Interviewer: What surface of the target does the binder cover?

Designer: The target is a TGS domain-containing protein, and the binder, a 92-residue helical miniprotein, lies across several of its strands and the adjoining loops. The patch mixes exposed tyrosines, positively charged side chains and accessible backbone.

Interviewer: The target sequence is MRQSIFHFLDIIRTYSKVPGKKPEFNNPFALKKGTTVSEMARAVHKDFVEKFKYARVWRKDSLYQGQSVNRDFVLEDGDVVELHI

The starting binder is SSKILQLIEKFISILERIVENQGKDEEEVQKLEQELDDVMDEILDQAAEEGVFEEARELLRKKANFDDPYEAQEVQVMISLLEEEERKAANQ

Co-folded model of the target and the binder:
């Protein structure tokens, strides 16, 4: 019981976006709750963790969309992430 | 430096135009976001070329409107990028 509930609450899904292109909603990344932008960058491509400078994030109900965030920014379910190399 | 000053002024101007257009003209916002990304790269390149990382950070602090949460966040990220780039240059 407890382990099954923990499993469902422990996973988020995020989406990548190439600059100037639409979000890739058909290709979600399944990540642990608490995953940072930097950690997602590794899931996108192994080289991006080192080359990545900053990201823009679109989050449902945020006052401002597409704000820049640093490597340590914690992702939430449904976030759209645009990596800048 | 005159070049780094021009780039910082352009960066701040773009932020303020994004705030003015967000929720009103999304095509203009997308264009401005692309220009913002370009000027952020130019600032990093110019600061490294001239060795003016601290000057760039001081200009950002002086010119930014920190009462605007959007501008404050973007400026904070730009300052952090300048710090990281300076550290990389020092380790070369």
């Amino acid at each position: 019981m407890r382990q099954s509930i923990f499993h469902f609450l422990d996973i988020i899904r995020t989406y990548s976006k190439v600059p100037g292109k639409k979000p890739e909603f058909n290709n979600p990344f399944a990540l642990k709750k608490g995953t940072t932008v930097s950690e997602m960058a590794r899931a996108v491509h192994k080289d991006f963790v080192e080359k990545f400078k900053y990201a823009r994030v679109w989050r449902k109900d945020s006052l401002y969309q597409g704000q820049s965030v640093n490597r340590d920014f914690v992702l939430e379910d449904g976030d759209v992430v645009e990596l800048h190399i | 430096s005159s070049k780094i000053l021009q780039l910082i002024e352009k960066f701040i101007s773009i932020l303020e135009r994004i705030v003015e257009n967000q929720g009103k003209d999304e095509e203009e916002v997308q264009k401005l976001e692309q220009e913002l990304d370009d000027v952020m790269d130019e600032i990093l390149d110019q600061a490294a070329e001239e060795g003016v990382f601290e000057e760039a950070r001081e200009l950002l602090r002086k010119k930014a409107n920190f009462d605007d949460p959007y501008e404050a966040q973007e400026v904070q990220v730009m300052i952090s990028l300048l710090e990281e780039e300076e550290r990389k240059a020092a380790n070369q």

How do they meet?

Designer: The binder's second helix faces the target's Lys53, Tyr54, Arg56 and His84. Its fourth helix runs along target residues Tyr64 to Val69 and also reaches Lys53, Tyr54 and Arg56. All structures here are computed, and each change in binding reflects how a model rates the predicted interface, with nothing measured.

Interviewer: What does the binder substitution D37Q do?

Designer: It underperforms the parent sequence in silico by a wide margin. Binder Asp37 forms a salt bridge with target Arg56, hydrogen-bonds to Tyr54 and rests against His84. With glutamine, the binder cannot be placed reliably. The negative charge seems important here, despite the target's Glu82 nearby.

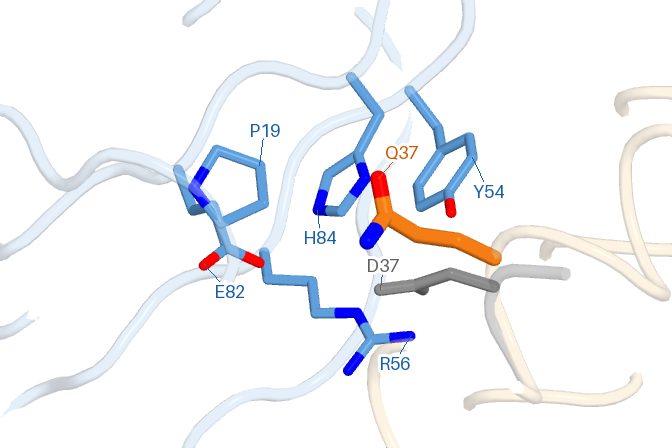
D37Q beside target Tyr54, Arg56, Glu82 and His84, with the old side chain gray, the new one orange and target residues blue. Here and below, any dashes link polar atoms that lie close in one sampled model; the text goes by what most predictions agree on, which may be fewer bonds.

Interviewer: And D37Y/M40Q/V77R?

Designer: This mutant also underperforms badly in silico, with no dependable placement. Besides Asp37, it gives up the binder's Met40, which lies against target Tyr54, and Val77, which covers target Ser68 and Val69. Losing the aspartate could be enough, but the effects cannot be separated.

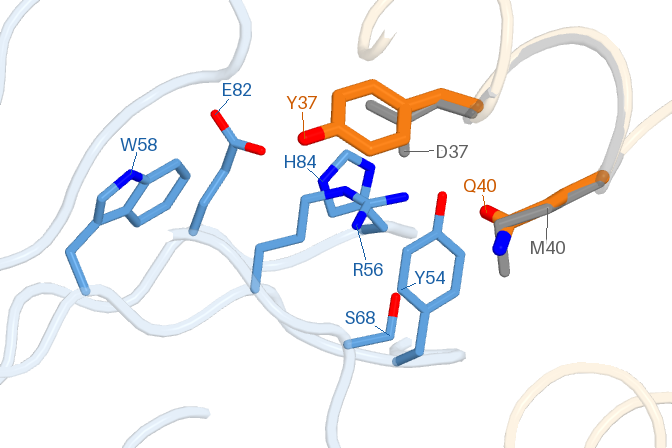
D37Y and M40Q laid onto the parent's pose, near target Tyr54, Arg56 and His84.

Interviewer: What about E33N?

Designer: It outperforms in silico and becomes the parent sequence. Binder Glu33 only grazes target Arg56, Trp58, Gln65 and Gly66, whereas asparagine settles against Arg56. A neutral amide may fit this spot better, although binder Gln22 loses its hydrogen bond to the target's Gln65 backbone.

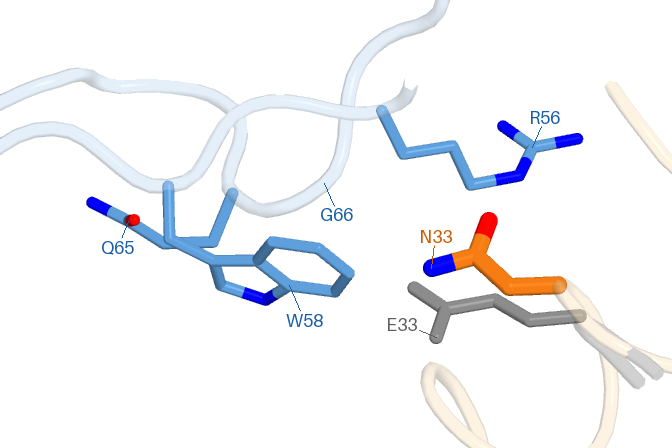
E33N with target Arg56, Trp58, Gln65 and Gly66.

Interviewer: How does I12V/L36Q fare?

Designer: In silico it is level with the parent sequence, which stays. Binder position 12, in the first helix, makes no lasting target contact either way. At 36, in the second, glutamine skims target Arg56 just as leucine does.

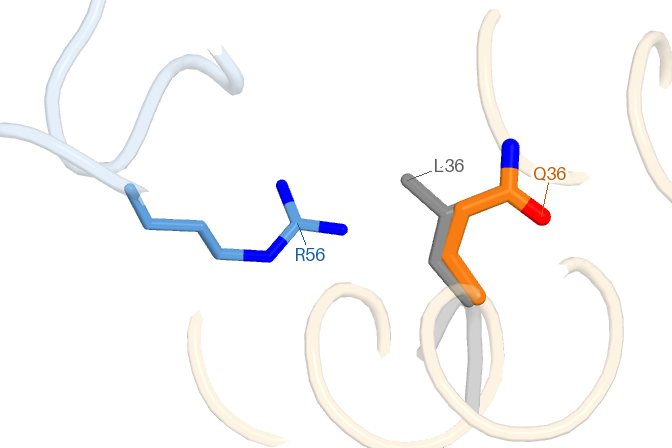
L36Q near target Arg56.

Interviewer: And V19I/M40A?

Designer: That pair heavily underperforms in silico. In the parent, binder Val19 touches target Tyr64 and Met40 touches Tyr54, and neither replacement keeps its contact. Uncovering the aromatic rings plausibly costs hydrophobic contact, though either substitution could dominate.

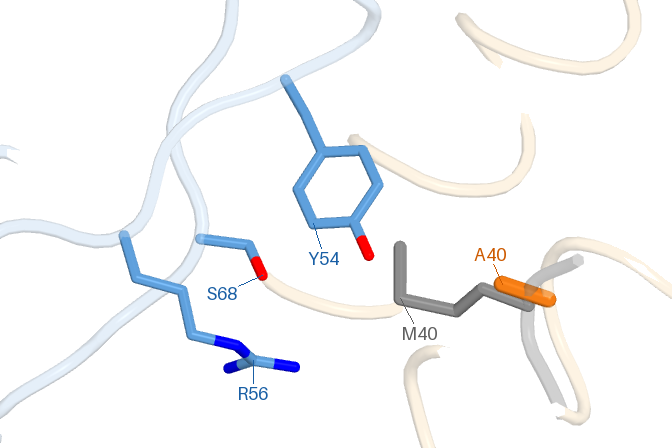
M40A with target Tyr54, Arg56 and Ser68.

Interviewer: What happens with L36Y/Y70W?

Designer: It underperforms in silico, by a lot. Binder Tyr36 reaches target Arg56 and hydrogen-bonds to Ser68, while Trp70 keeps the old tyrosine's contacts with Tyr64 and Gln67. Binder Asn33 and Asp37 gain hydrogen bonds too. However, binder Glu74 loses its salt bridge to Arg56, and Gln73 its bond to the Ser68 backbone. The added bulk may disturb the fourth helix.

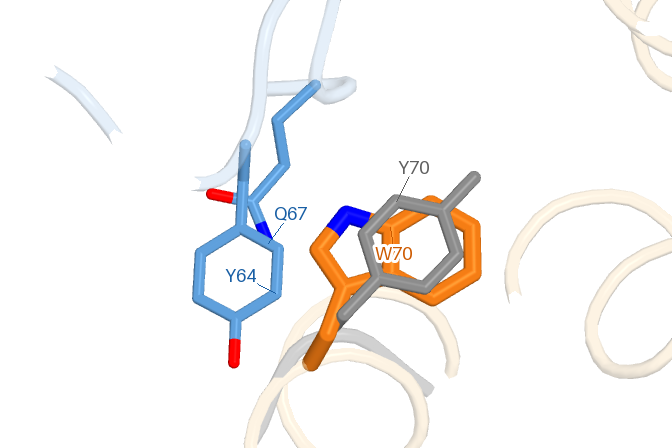
Y70W against target Tyr64 and Gln67.

Interviewer: What does L36E/M40G give?

Designer: A mutant that underperforms in silico. Binder Glu36 gains a salt bridge to target Arg56 and Gln22 regains its backbone bond, but Gly40 leaves target Tyr54 without the methionine. Glycine also tends to destabilize helices, so I suspect position 40.

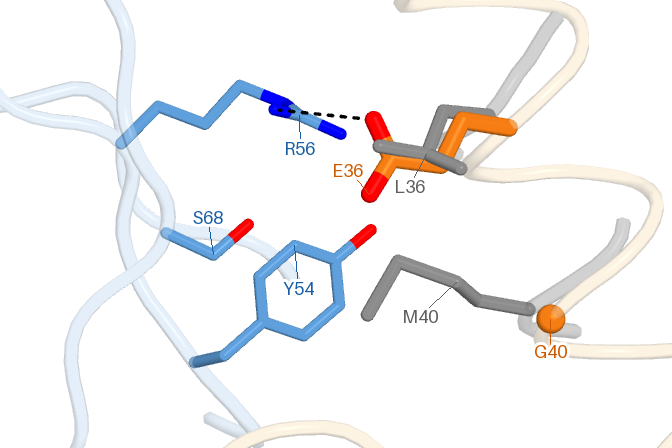
L36E and M40G near target Tyr54, Arg56 and Ser68.

Interviewer: And E74K/V77Y?

Designer: The mutant underperforms severely in silico, and its placement is uncertain. Binder Glu74 normally pairs with target Arg56 and hydrogen-bonds to both the side chain and backbone of Ser68. Lysine would bring positive charge toward the arginine, while tyrosine may crowd Val77's spot over target Ser68 and Val69.

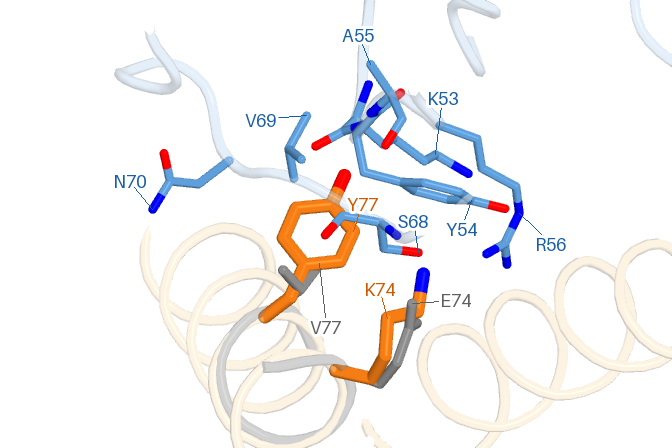
E74K and V77Y laid onto the parent's pose, near target Arg56, Ser68 and Val69.

Interviewer: How about I18V/N33Q?

Designer: This one outperforms in silico, so both substitutions are carried forward. Binder position 18 stays off the target. Gln33 trades asparagine's contact with target Arg56 for hydrogen bonds to the backbone of Gln65 and Gly66, and binder Gln22 recovers its bond to Gln65. The longer amide's reach is the likely explanation, though it is not tested alone.

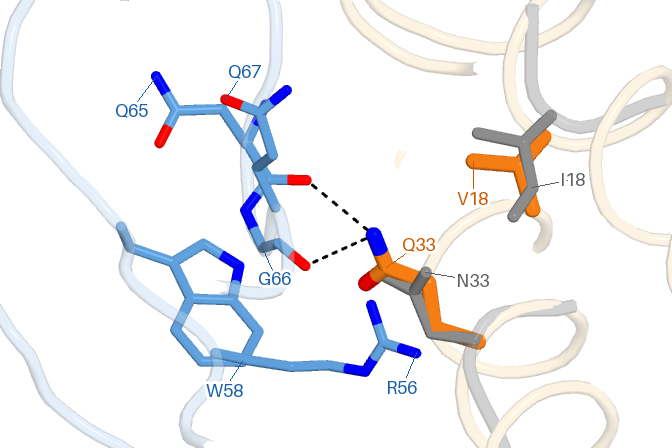
N33Q and I18V, with target Arg56, Gln65 and Gly66.

Interviewer: What comes of Q22H/L36I/E74D?

Designer: In silico, it underperforms the new parent sequence. Binder His22 still touches target Tyr64 but lacks the bond to the Gln65 backbone, and Ile36 remains peripheral. Asp74 keeps the hydrogen bonds to target Ser68, yet seems too short for the Arg56 salt bridge. Contacts gained by binder Gln33 and Tyr70 do not compensate.

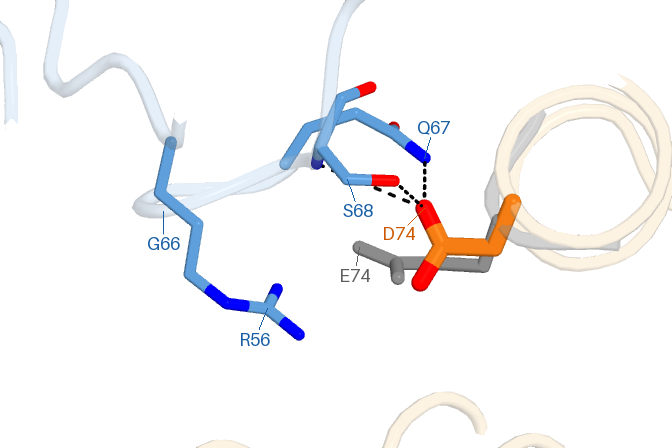
E74D with target Arg56 and Ser68.

Interviewer: And I12V by itself?

Designer: It makes no appreciable difference in silico. Neither side chain engages the target, and the binder seems to tolerate losing a methyl group there.

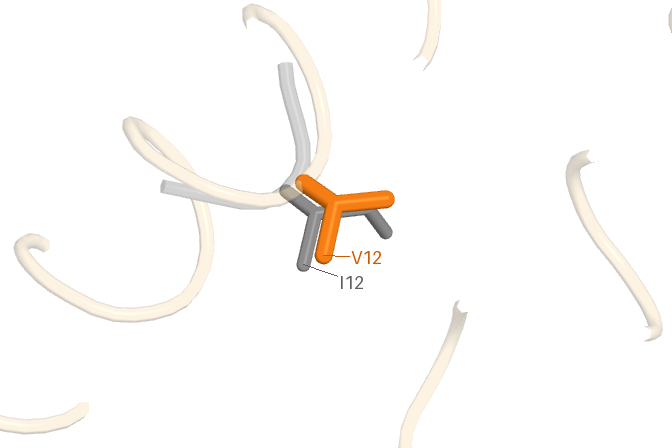
I12V, with no target residue close enough to draw.

Interviewer: What about E74Q/L81F?

Designer: It underperforms sharply in silico. Binder Gln74 preserves the hydrogen bonds to target Ser68 but, being neutral, cannot form the salt bridge with Arg56. Phe81 touches target Tyr54 and Asn70, where leucine touches Lys53 and Tyr54. Binder Gln73 loses its Ser68 backbone bond and Val77 a contact with Tyr54, although Gln33 engages Arg56. Both lost charge and extra bulk may contribute.

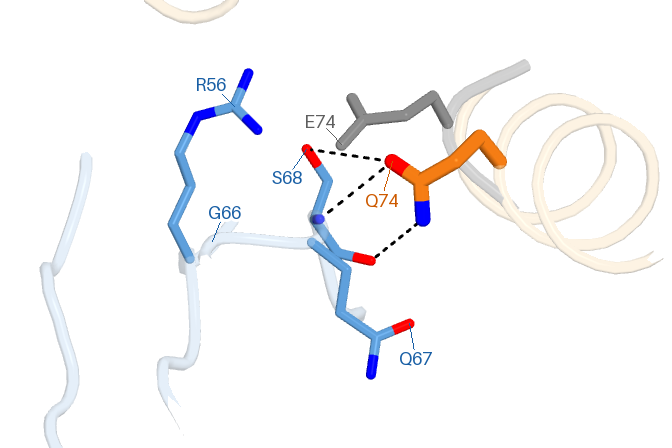
E74Q with target Arg56 and Ser68.

Interviewer: How does E85D compare?

Designer: It ties with the parent sequence in silico. Binder position 85, late in the fourth helix, has no persistent target contact with either acid.

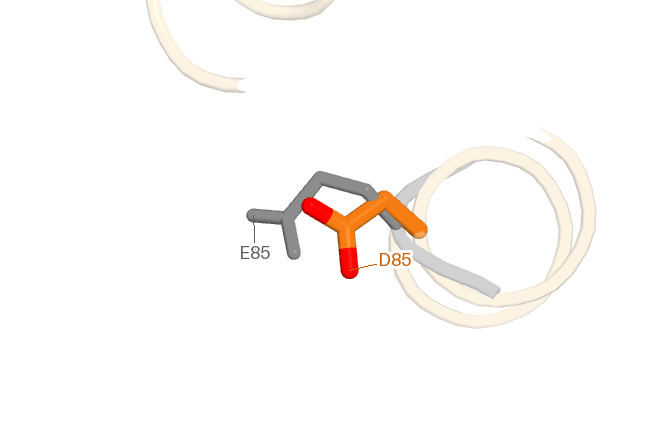
E85D, with no target residue within drawing range.

Interviewer: And V29T?

Designer: The result in silico is essentially unchanged. Threonine resembles valine in shape, and neither holds a contact with the target from this early part of the binder's second helix.

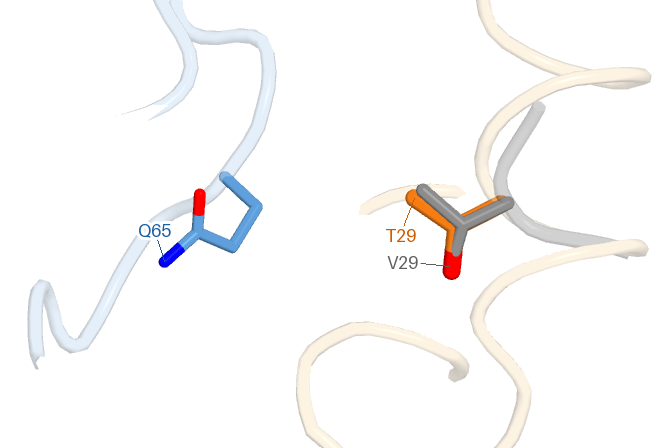
V29T near target Gln65.

Interviewer: What does I14L/L36A/D68Q do?

Designer: It outperforms the parent sequence in silico and replaces it. Binder Asp68, in a loop, only brushes target Tyr64, whereas Gln68 hydrogen-bonds to it. Leu14 is off the interface, Ala36 remains at the fringe of target Arg56, and binder Gln33 now leans on that arginine. The new hydrogen bond is a plausible cause, but the gain belongs to the three together.

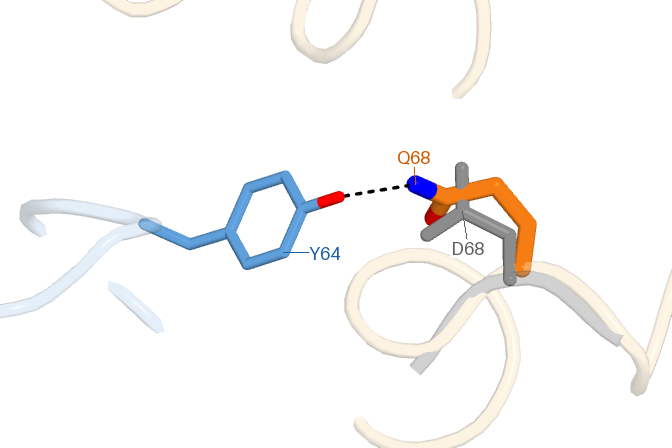
D68Q beside target Tyr64.

Interviewer: And Q22E/L44F/Q68G?

Designer: In silico it underperforms drastically, with no trustworthy arrangement of the complex. Gly68 cannot make the side-chain bond to target Tyr64. Glu22 lacks the amide hydrogen that binder Gln22 can donate to the Gln65 backbone, and Phe44 adds bulk near target Lys53. Any of these might be responsible.

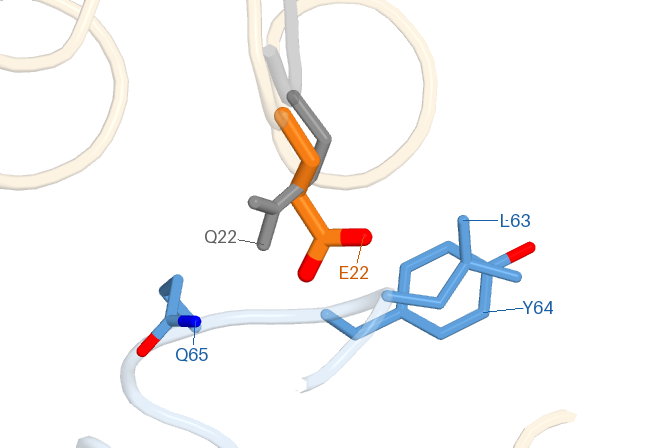
Q22E laid onto the parent's pose, near target Leu63, Tyr64 and Gln65.

Interviewer: What about A36W/Y70K/V77F?

Designer: The mutant underperforms greatly in silico. Binder Trp36 lies against target Arg56, and Phe77 adds Asn70 to the valine's contacts, while Lys70 keeps Tyr64 but lets go of Gln67. Binder Gln73 picks up a bond to Gln67, but Gln33 loses its bond to Gln65 and Gln68 its bond to Tyr64. The large rings may push the binder out of register.

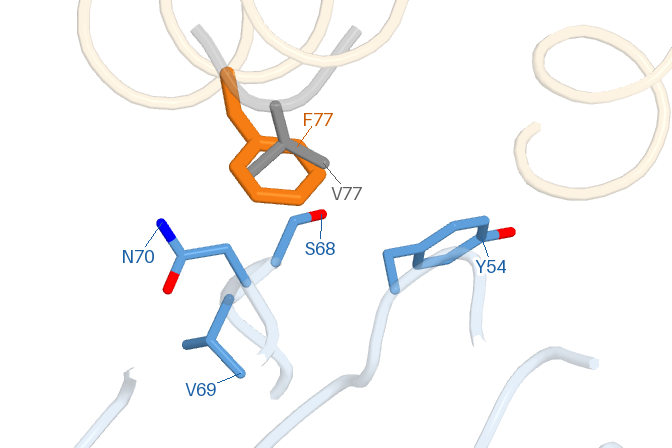
V77F with target Tyr54, Ser68, Val69 and Asn70.

Interviewer: How does D41Y/P69S/Y70N turn out?

Designer: It roughly matches the parent sequence in silico and is not kept. Binder Tyr41 gives up the salt bridge to target Lys53, but lies against Lys53, Tyr54 and Ile85 and hydrogen-bonds to the Ile85 backbone. Binder Glu85 now pairs with Lys53, although binder Lys88 also comes close to that positive charge. Ser69 stays marginal, and Asn70 touches target Tyr64 and hydrogen-bonds to Gln67. Gains and losses may cancel.

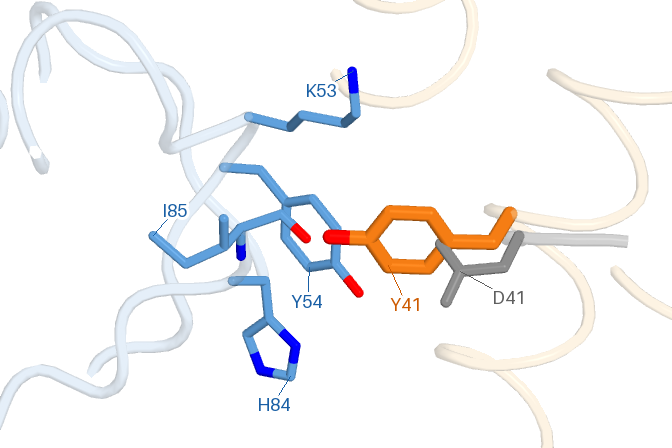
D41Y with target Lys53, Tyr54, His84 and Ile85.

Interviewer: And A36E?

Designer: It neither outperforms nor underperforms in silico, so alanine stays. Binder Glu36 does form a salt bridge with target Arg56, but Asp37 and Glu74 already pair with that arginine, so another acid may add little.

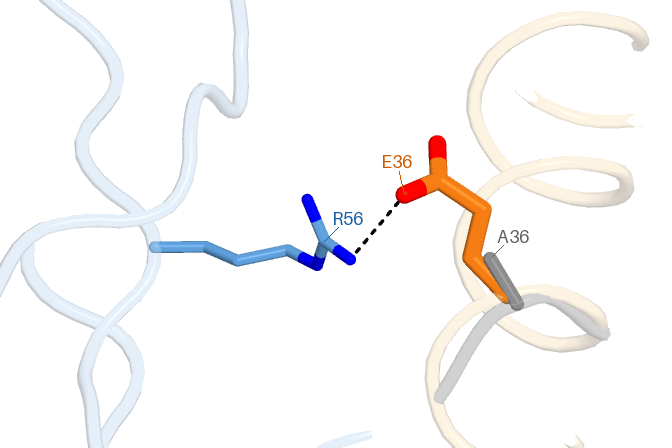
A36E beside target Arg56.

Interviewer: Which design is best overall?

Designer: The one carrying I14L/I18V/E33Q/L36A/D68Q. It far outperforms the starting binder in silico, and its interface is predicted with confidence.

Its sequence is SSKILQLIEKFISLLERVVENQGKDEEEVQKLQQEADDVMDEILDQAAEEGVFEEARELLRKKANFDQPYEAQEVQVMISLLEEEERKAANQ

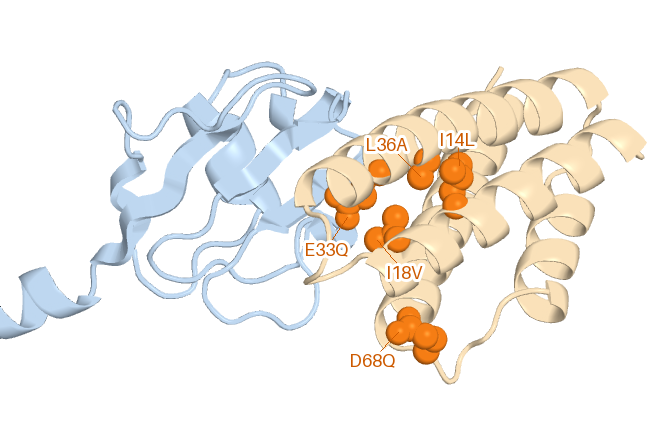
The final complex, with the target pale blue, the binder pale orange and side chains that differ from the start as orange spheres.

Interviewer: So what does this target want from a binder?

Designer: The predictions favor acids on the binder facing target Arg56: aspartate at 37, and glutamate at 74, which is long enough to reach both Arg56 and Ser68. The evidence is cleanest for Asp37, since Glu74 changes only alongside other substitutions.

They also favor neutral amides along the target's Tyr64 to Ser68 stretch. Binder Gln22, Gln33 and Gln73 hydrogen-bond to its backbone, and Gln68 to Tyr64. Around target Tyr54, they favor moderately sized hydrophobic side chains, namely the binder's Met40, Val77 and Leu81. Binder Asp41 pairs with Lys53 and Tyr70 covers Tyr64 and Gln67, but both can be replaced in at least one combination.

The changes to avoid appear to be removing the charge at 37 or 74, shortening Glu74, shrinking Met40, and putting aromatic rings at 36, 77 or 81, though most of that is inferred from combined substitutions. An added contact helps little in these models if its partner is already satisfied, or if it displaces the existing hydrogen bonds and salt bridges.